Biochemist: The target is a transketolase-like pyrimidine-binding domain-containing protein from a marine metagenome.

Target sequence: MGICEQSIISVASGMALEGLKPWIYTITPFLIERPFEQIKLDIDQQNVNVNLVGFADYPTLGPTHTEINAKKMMKLFNNIESFFPSDGDETEKMILQAYEREGPSFISLKSDPTLTRSITGTK

Starting minibinder: GRSIDIFTVLGIPLIHFENEDNPEEDQIIIPYPKKSKKSKAAAKELLIAFAREVLKGKTPSEIAKFLEEFLKKMEKELQ

Backbone model:
């Protein structure tokens, strides 16, 4: 009850100021829309090492629509670098890029339809 | 309701904010040490495993359970 998206952003920012590099993962609207002001003030303006990871498959409009909205919102930030990988290889590459980066990042993740159904015998 | 689980492996705390009613709304914090050589290889391995589970369409709640088990296995292998 007492934990909200704004509090989580503040906790993560505090961890980054203490020398950690926290990664926050949840569905994209809860991650970037609900705590937008806290992201701007605590992460972007302070330029701290927090990595935001949004799951784009949810809500019901699907990852294409969710990512279009996220791209528009993320343009409002100055220091947060945004990553929108298109497949599994780019996903792994960009997560490692964000890990090595100095400064805040946002990474949009989504499921790969070819992997969400186990199709044995086709490989 | 909501609950908080904290799990630590290799000095890396995993903080899981569980929403039992809506598992899609779970939140996970993984605060890695910045520039630590000892945890760097483990951090990369964990992040790649995490990414692969997301690509398979796992919910945040399912990913939290996977990461906890993955970290336990890594800890045993280092002993």
């Amino acid at each position: 009850m007492g934990i909200c998206e704004q509090s989580i952003i503040s906790v993560a920012s505090g961890m980054a100021l203490e020398g950690l590099k926290p990664w926050i993962y949840t569905i994209t609207p809860f991650l970037i829309e609900r705590p937008f002001e806290q992201i701007k003030l605590d992460i972007d303006q302070q330029n701290v090492n927090v990595n935001l990871v949004g799951f784009a498959d949810y809500p019901t409009l699907g990852p294409t629509h969710t990512e279009i909205n996220a791209k528009k919102m993320m343009k409002l930030f100055n220091n947060i670098e945004s990553f929108f990988p298109s497949d599994g290889d780019e996903t792994e590459k960009m997560i490692l890029q964000a890990y090595e980066r100095e400064g805040p990042s946002f990474i949009s993740l989504k499921s790969d339809p070819t992997l969400t159904r186990s199709i044995t015998g086709t490989k | 309701g909501r609950s908080i689980d904290i799990f630590t492996v290799l000095g890396i705390p995993l903080i899981h904010f569980e929403n039992e009613d809506n598992p899609e709304e779970d939140q996970i914090i993984i605060p890695y040490p910045k520039k630590s050589k000892k945890s760097k290889a483990a951090a990369k391995e964990l992040l790649i495993a995490f990414a692969r589970e997301v690509l398979k369409g796992k919910t945040p709640s399912e990913i939290a359970k996977f990461l906890e088990e993955f970290l336990k296995k890594m800890e045993k292998e280092l002993q």

Structural biologist: The structures and the effects on binding are all computed predictions, not measurements.

Biochemist: The first trial is E24I, at a binder loop glutamate that touches target Tyr58. Should I expect it to boost binding?

Structural biologist: No, expect essentially no change. Isoleucine also touches Tyr58, so the charge seems dispensable. The starting design remains the baseline.

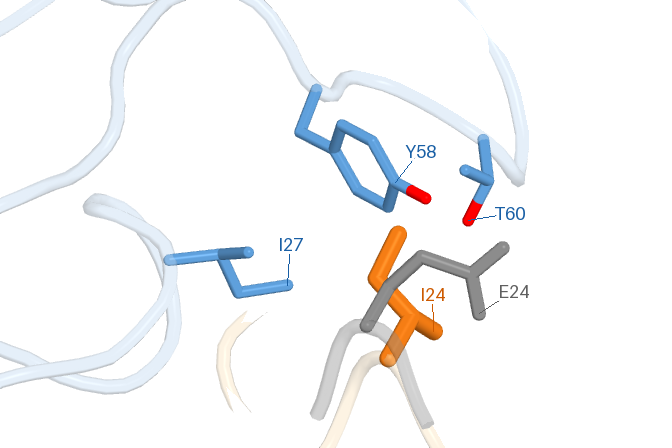
E24I near target Ile27, Tyr58 and Thr60, with the old side chain gray, the new one orange and target residues blue. Each close-up shows one of several predicted models, with close polar atoms joined by dashes; only those that persist from model to model count as bonds in the text.

Biochemist: Binder Asp26 makes a backbone hydrogen bond to target Thr26. On the binder's first helix, Leu47 meets target Trp23, Ile95 and Tyr99, and Phe50 meets target Tyr25, Val53 and Leu109. In what direction, if any, would D26K/L47V/F50Y move binding?

Structural biologist: Sharply downward in the prediction, and the binder cannot be placed reliably. A shorter side chain or an added hydroxyl may disturb the hydrophobic face, but no swap is isolated.

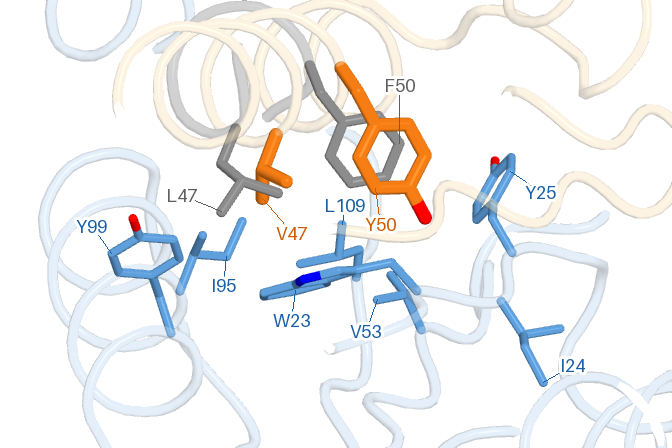
F50Y and L47V among target Trp23, Tyr25, Val53, Ile95, Tyr99 and Leu109.

Biochemist: Gln27, on the binder's third strand, touches target Ile8 and Thr26, while Ile63, on its second helix, touches target Tyr25. What happens to affinity with Q27E/I63E?

Structural biologist: Predicted affinity falls steeply, leaving no trustworthy arrangement to inspect. Stripping water from new carboxylates beside nonpolar groups could be the cost.

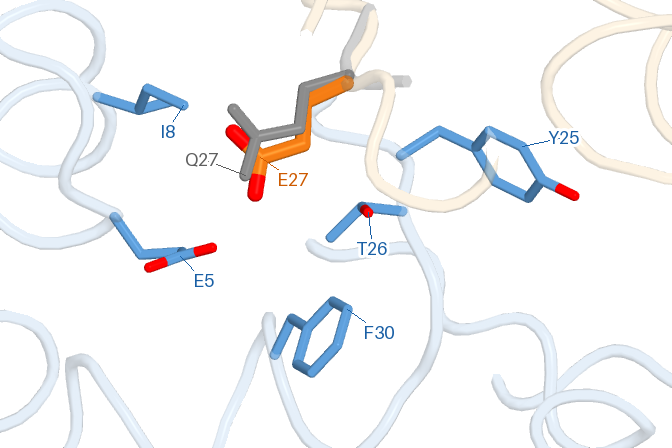
Q27E beside target Glu5, Ile8 and Thr26.

Biochemist: Binder loop residue Lys34 forms a salt bridge with target Glu102. Is K34V neutral for binding?

Structural biologist: Yes, it is modelled as neutral. Valine gives up the bridge and rests against target Lys21, which may compensate.

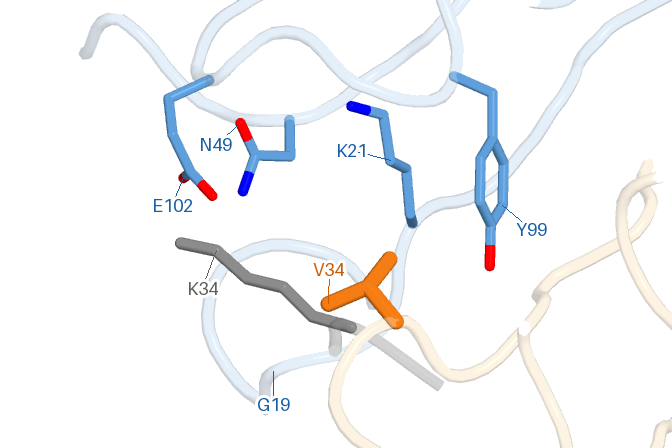
K34V near target Lys21 and Glu102.

Biochemist: On the binder's helices, Lys44 touches target Leu96 and Tyr99 and pairs with Glu100, while Phe50 and Pro60 both meet target Tyr25. Should I expect a boost from K44W/F50I/P60F?

Structural biologist: No, expect a large decline. The binder's placement becomes too uncertain to read contacts. Added bulk or the missing Phe50 ring could spoil the fit.

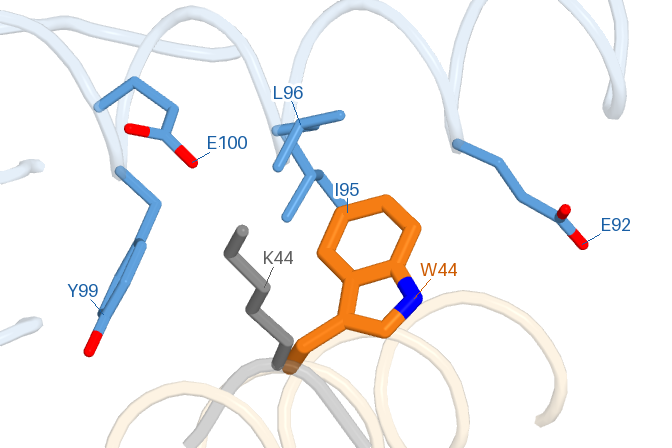
K44W beside target Leu96, Tyr99 and Glu100.

Biochemist: Ile4, on the binder's first strand, lies against target Ile3. Which way, if any, would I4W move binding?

Structural biologist: Predicted binding stays put. Tryptophan finds only the same partner, so its extra surface apparently goes unused.

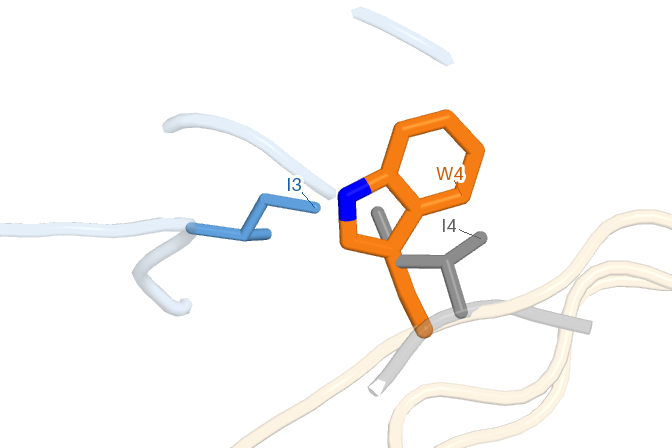
I4W beside target Ile3.

Biochemist: Binder loop residue Glu25 touches target Phe30. Binder Ile28 lies against target Tyr25, their backbones hydrogen-bonded, and binder Lys40 meets target Tyr99 and Glu100. What does E25L/I28N/K40S do to affinity?

Structural biologist: Computed affinity holds steady, although the binder shifts. Its Leu25 and Asn28 have no lasting partners, and its Ile30 loses a backbone bond to target Trp23. Binder Ser40 hydrogen-bonds to target Tyr99, and binder Arg52 settles against target Glu92. These contacts don't readily explain why the losses are tolerated.

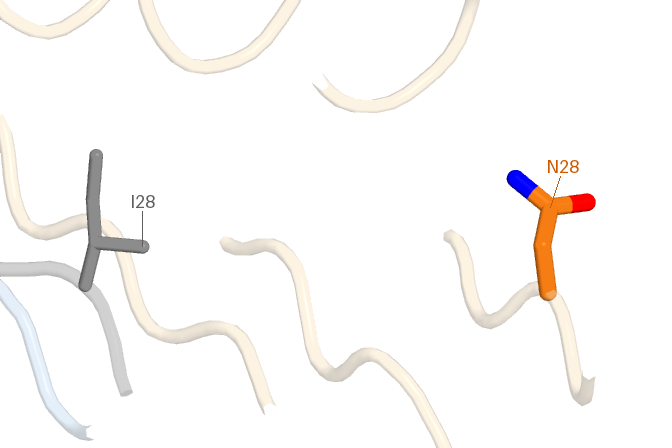
I28N with the old binder overlaid on the new pose, and no target residue near enough to draw.

Biochemist: Binder loop residue Lys35 has no regular partner, and Ala51, on the first helix, grazes target Thr91 and Ile95. Is K35M/A51L neutral?

Structural biologist: No, it is predicted to be detrimental. Met35 stays free, while Leu51 reaches target Thr91, Glu92, Ile95 and Leu109. However, the helix loses packing elsewhere, against target Tyr99 and Asp112. Leucine may act as a wedge, gaining local contacts at its neighbours' expense.

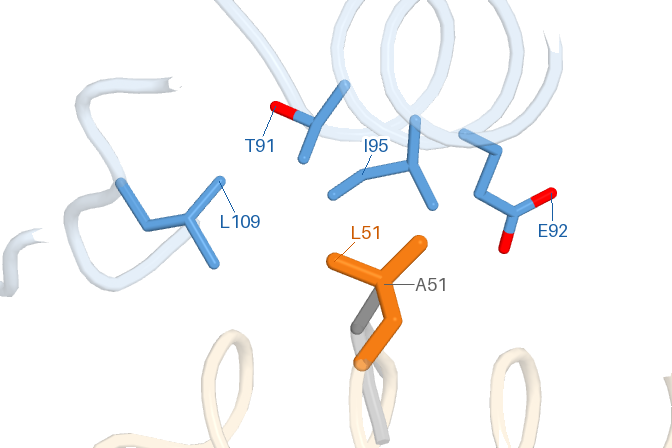
A51L among target Thr91, Glu92, Ile95 and Leu109.

Biochemist: Back to binder Lys34 and its bridge to target Glu102. Should K34S boost binding?

Structural biologist: No, expect little change. Serine hydrogen-bonds to the backbone of target Gly19, and binder Ile4 picks up target Met1. As with valine, the bridge looks replaceable.

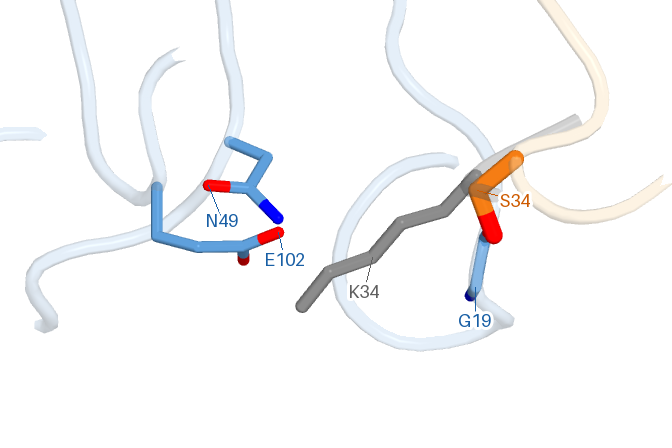
K34S near target Gly19, Asn49 and Glu102.

Biochemist: Binder strand residue Ile28 pairs with target Tyr25, and binder helix residue Arg52 forms a salt bridge with target Glu92. Where would I28Y/R52N take binding?

Structural biologist: Downward, according to the prediction. Tyr28 preserves the strand contacts and binder Ile29 gains target Val11, but Asn52 has no stable partner. The lost bridge is a plausible cause, though it isn't tested alone.

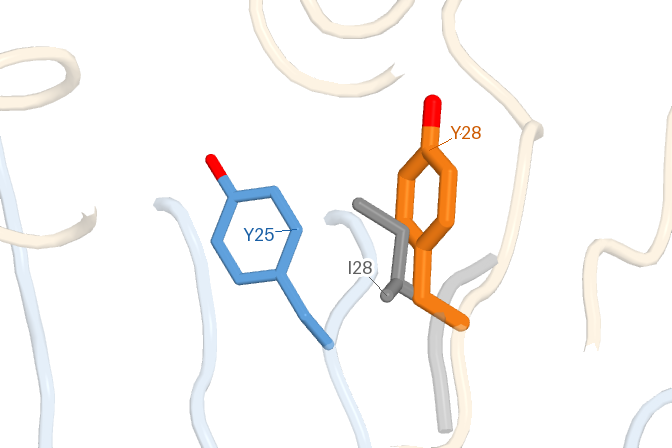
I28Y beside target Tyr25.

Biochemist: Binder Gln27 touches target Ile8 and Thr26, while binder Lys35 is unengaged. What happens to affinity with Q27L/K35R?

Structural biologist: Modelled affinity holds steady. Leu27 keeps both partners and adds target Ile24, and Arg35 remains free. The glutamine's amide seems unnecessary.

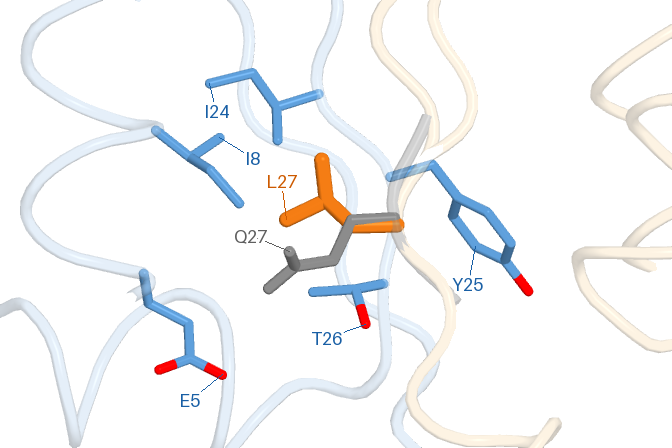
Q27L near target Ile8, Ile24 and Thr26.

Biochemist: On the binder's strands, Arg2 hydrogen-bonds to the backbone of target Ile3, and Pro31 touches target Met15. Is R2K/P31V neutral?

Structural biologist: No, it is predicted to be beneficial, and both swaps enter the baseline. Lys2 only brushes target Met1, but Val31 contacts target Met15 and Leu20, and binder Lys34 gains target Gly19. Valine suits strands and nonpolar neighbours, which may explain the pair's gain.

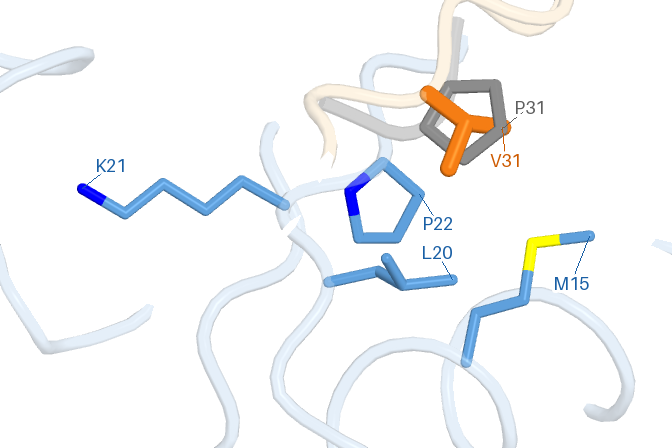
P31V beside target Met15, Leu20 and Pro22.

Biochemist: Leu55, on the binder's first helix, touches target Thr91 and shares a backbone hydrogen bond with target Asp112. Should I expect L55Y to help?

Structural biologist: No, expect it to match the new baseline. Tyrosine keeps the bond and spreads over target Asp87, Gly88, Ser111 and Asp112. Covering this polar patch may earn little, and extra contacts at binder Gln27 and Phe50 bring no evident benefit.

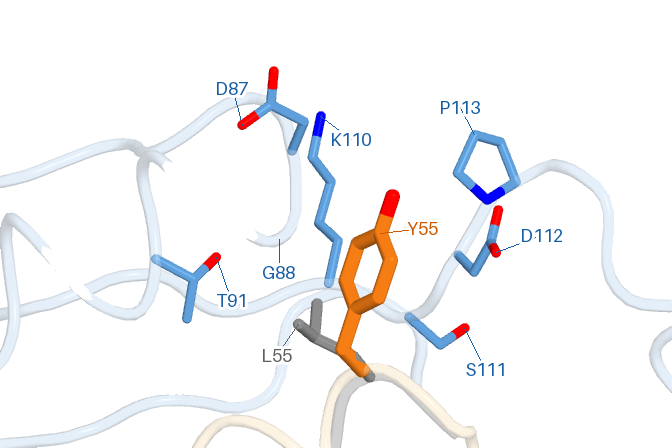
L55Y among target Asp87, Gly88, Ser111 and Asp112.

Biochemist: Along that helix, Lys44 meets target Leu96, Tyr99 and Glu100, Leu47 meets target Trp23, Ile95 and Tyr99, and Ile48 meets target Glu92 and Leu96. In what direction would K44M/L47V/I48N move binding?

Structural biologist: Far downward, as modelled. Met44 loses the Glu100 bridge, Val47 no longer reaches Tyr99, and Asn48 leaves Leu96 and only skims Glu92. Together they probably thin out the helix's hydrophobic face.

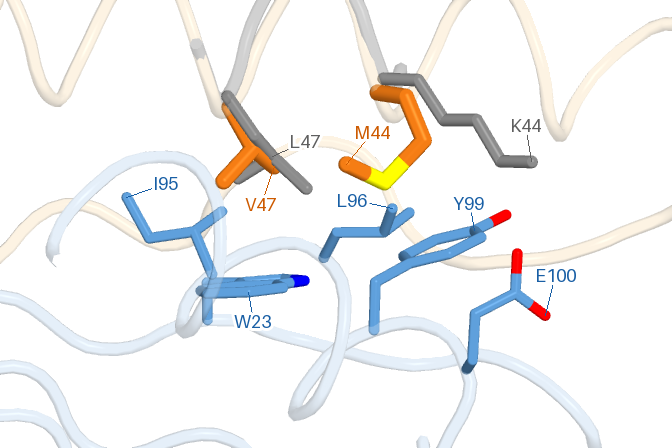
K44M and L47V near target Trp23, Ile95, Leu96, Tyr99 and Glu100.

Biochemist: Binder Tyr32 pairs backbones with target Lys21 and leans on it and target Tyr99, while binder Lys44 bridges to target Glu100. What happens with Y32G/K44R?

Structural biologist: Predicted affinity holds steady. Glycine retains the backbone bond and arginine reproduces lysine's contacts, though binder Ile63 leaves target Tyr25. At position 32, the backbone seems to matter more than the ring.

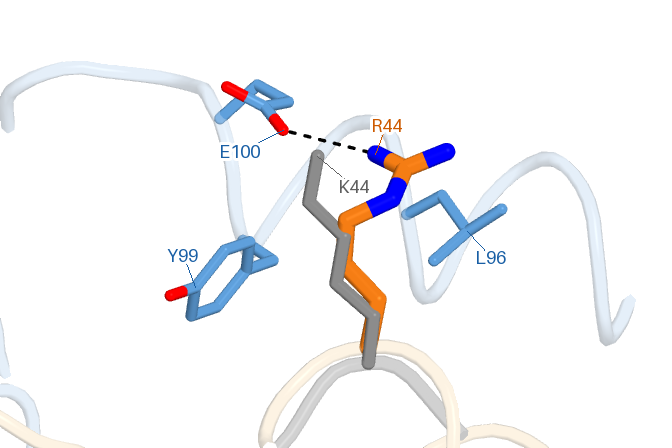
K44R beside target Leu96, Tyr99 and Glu100.

Biochemist: The binder's loop residue Glu25 rests against target Phe30. Is E25Y a neutral change?

Structural biologist: No, a large benefit is predicted, and it joins the baseline. Tyrosine contacts target Ile27 and Phe30. The neighbouring binder stretch gains contacts with target Leu20, Pro22 and Ile24 but loses those with Ile8, and binder Ala43 leaves target Tyr99. Both nonpolar burial and this resettling could contribute.

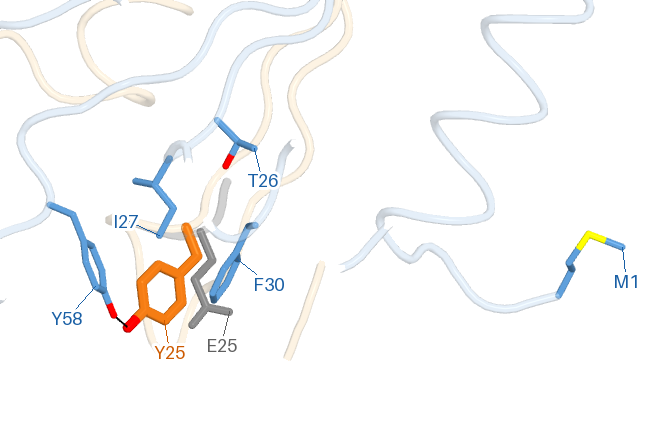
E25Y near target Met1, Ile27 and Phe30.

Biochemist: Binder Phe50 sits against target Tyr25, Val53 and Leu109. Should F50I on its own boost binding?

Structural biologist: No, expect a steep decline. Isoleucine keeps only target Tyr25, and binder Ile28, Ile29 and Tyr32 lose packing, despite gains at binder Ile48 and Pro60. The site apparently needs phenylalanine's reach and shape as well as its hydrophobicity.

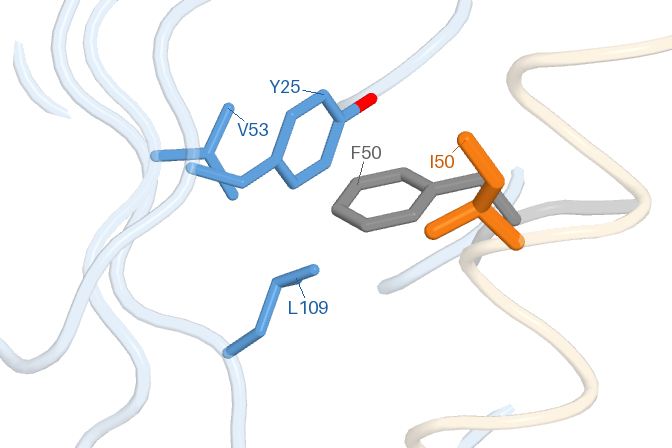
F50I among target Tyr25, Val53 and Leu109.

Biochemist: Binder Ile29 now touches target Ile24, while Pro13 on the binder's second strand and Pro60 on its second helix lack steady partners. Which way would P13T/I29V/P60K move binding?

Structural biologist: Upward in the prediction, so all three join the baseline. Thr13 stays free, Val29 lightly brushes target Trp23 and Ile24, and Lys60 lies against target Tyr25. Lysine's long chain may suit that ring, but the swaps' contributions can't be separated.

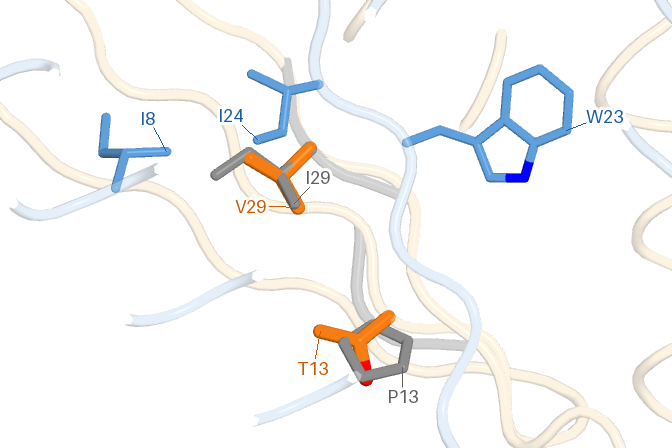
I29V and P13T, with target Ile8, Trp23 and Ile24.

Biochemist: The binder's own Tyr25 now touches target Met1 and Phe30, and its Lys40 has packing and a backbone hydrogen bond with target Tyr99. What happens to affinity with Y25E/K40R?

Structural biologist: Computed affinity holds steady, so the baseline stands. Glu25 keeps Phe30 and forms a salt bridge with target Arg34, binder Glu24 also reaches Phe30, and Arg40 retains just the hydrogen bond. The new bridge may offset the lost ring, suggesting that tyrosine's advantage depends on its surroundings.

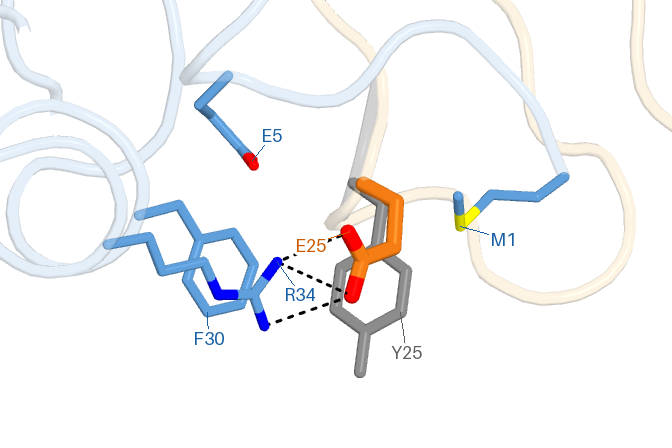
Y25E near target Met1, Phe30 and Arg34.

Biochemist: Which design comes out best overall?

Structural biologist: The one carrying R2K/P13T/E25Y/I29V/P31V/P60K. It is predicted to bind far better than the start, with a confidently modelled interface.

Final sequence: GKSIDIFTVLGITLIHFENEDNPEYDQIVIVYPKKSKKSKAAAKELLIAFAREVLKGKTKSEIAKFLEEFLKKMEKELQ

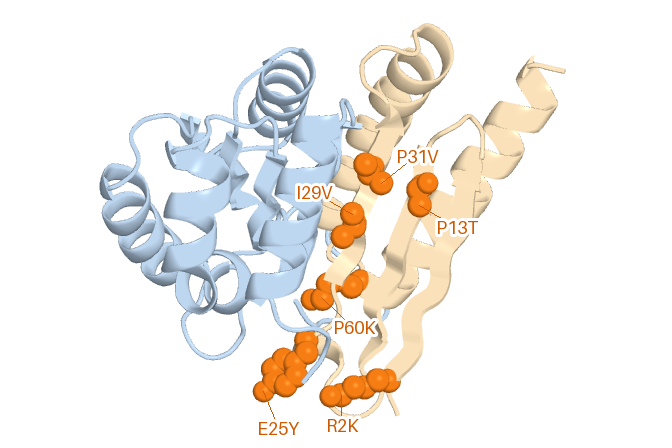
The final complex, with the target pale blue, the binder pale orange and side chains that differ from the start as orange spheres.

Biochemist: What does this target want from a binder?

Structural biologist: The predictions favor a paired strand beside a hydrophobic helix face. Binder positions 28, 30 and 32 make backbone bonds to target Tyr25, Trp23 and Lys21. On the binder's helix, Phe50 has the clearest support, with Leu47, Ile48, Val54 and Leu55 completing the face. Position 51 probably does best small, and Arg52 seems worth keeping opposite target Glu92.

Around that core, they favor tyrosine at binder position 25 against target Phe30, although glutamate with Arg40 matches it in the final setting. Binder Val31 and Lys60 belong to helpful combinations, while positions 4, 24 and 34 tolerate the swaps tried. The predictions argue against shrinking Phe50 and, less certainly because those swaps come in groups, against trimming Leu47, making position 48 polar, or placing acids at 27 and 63.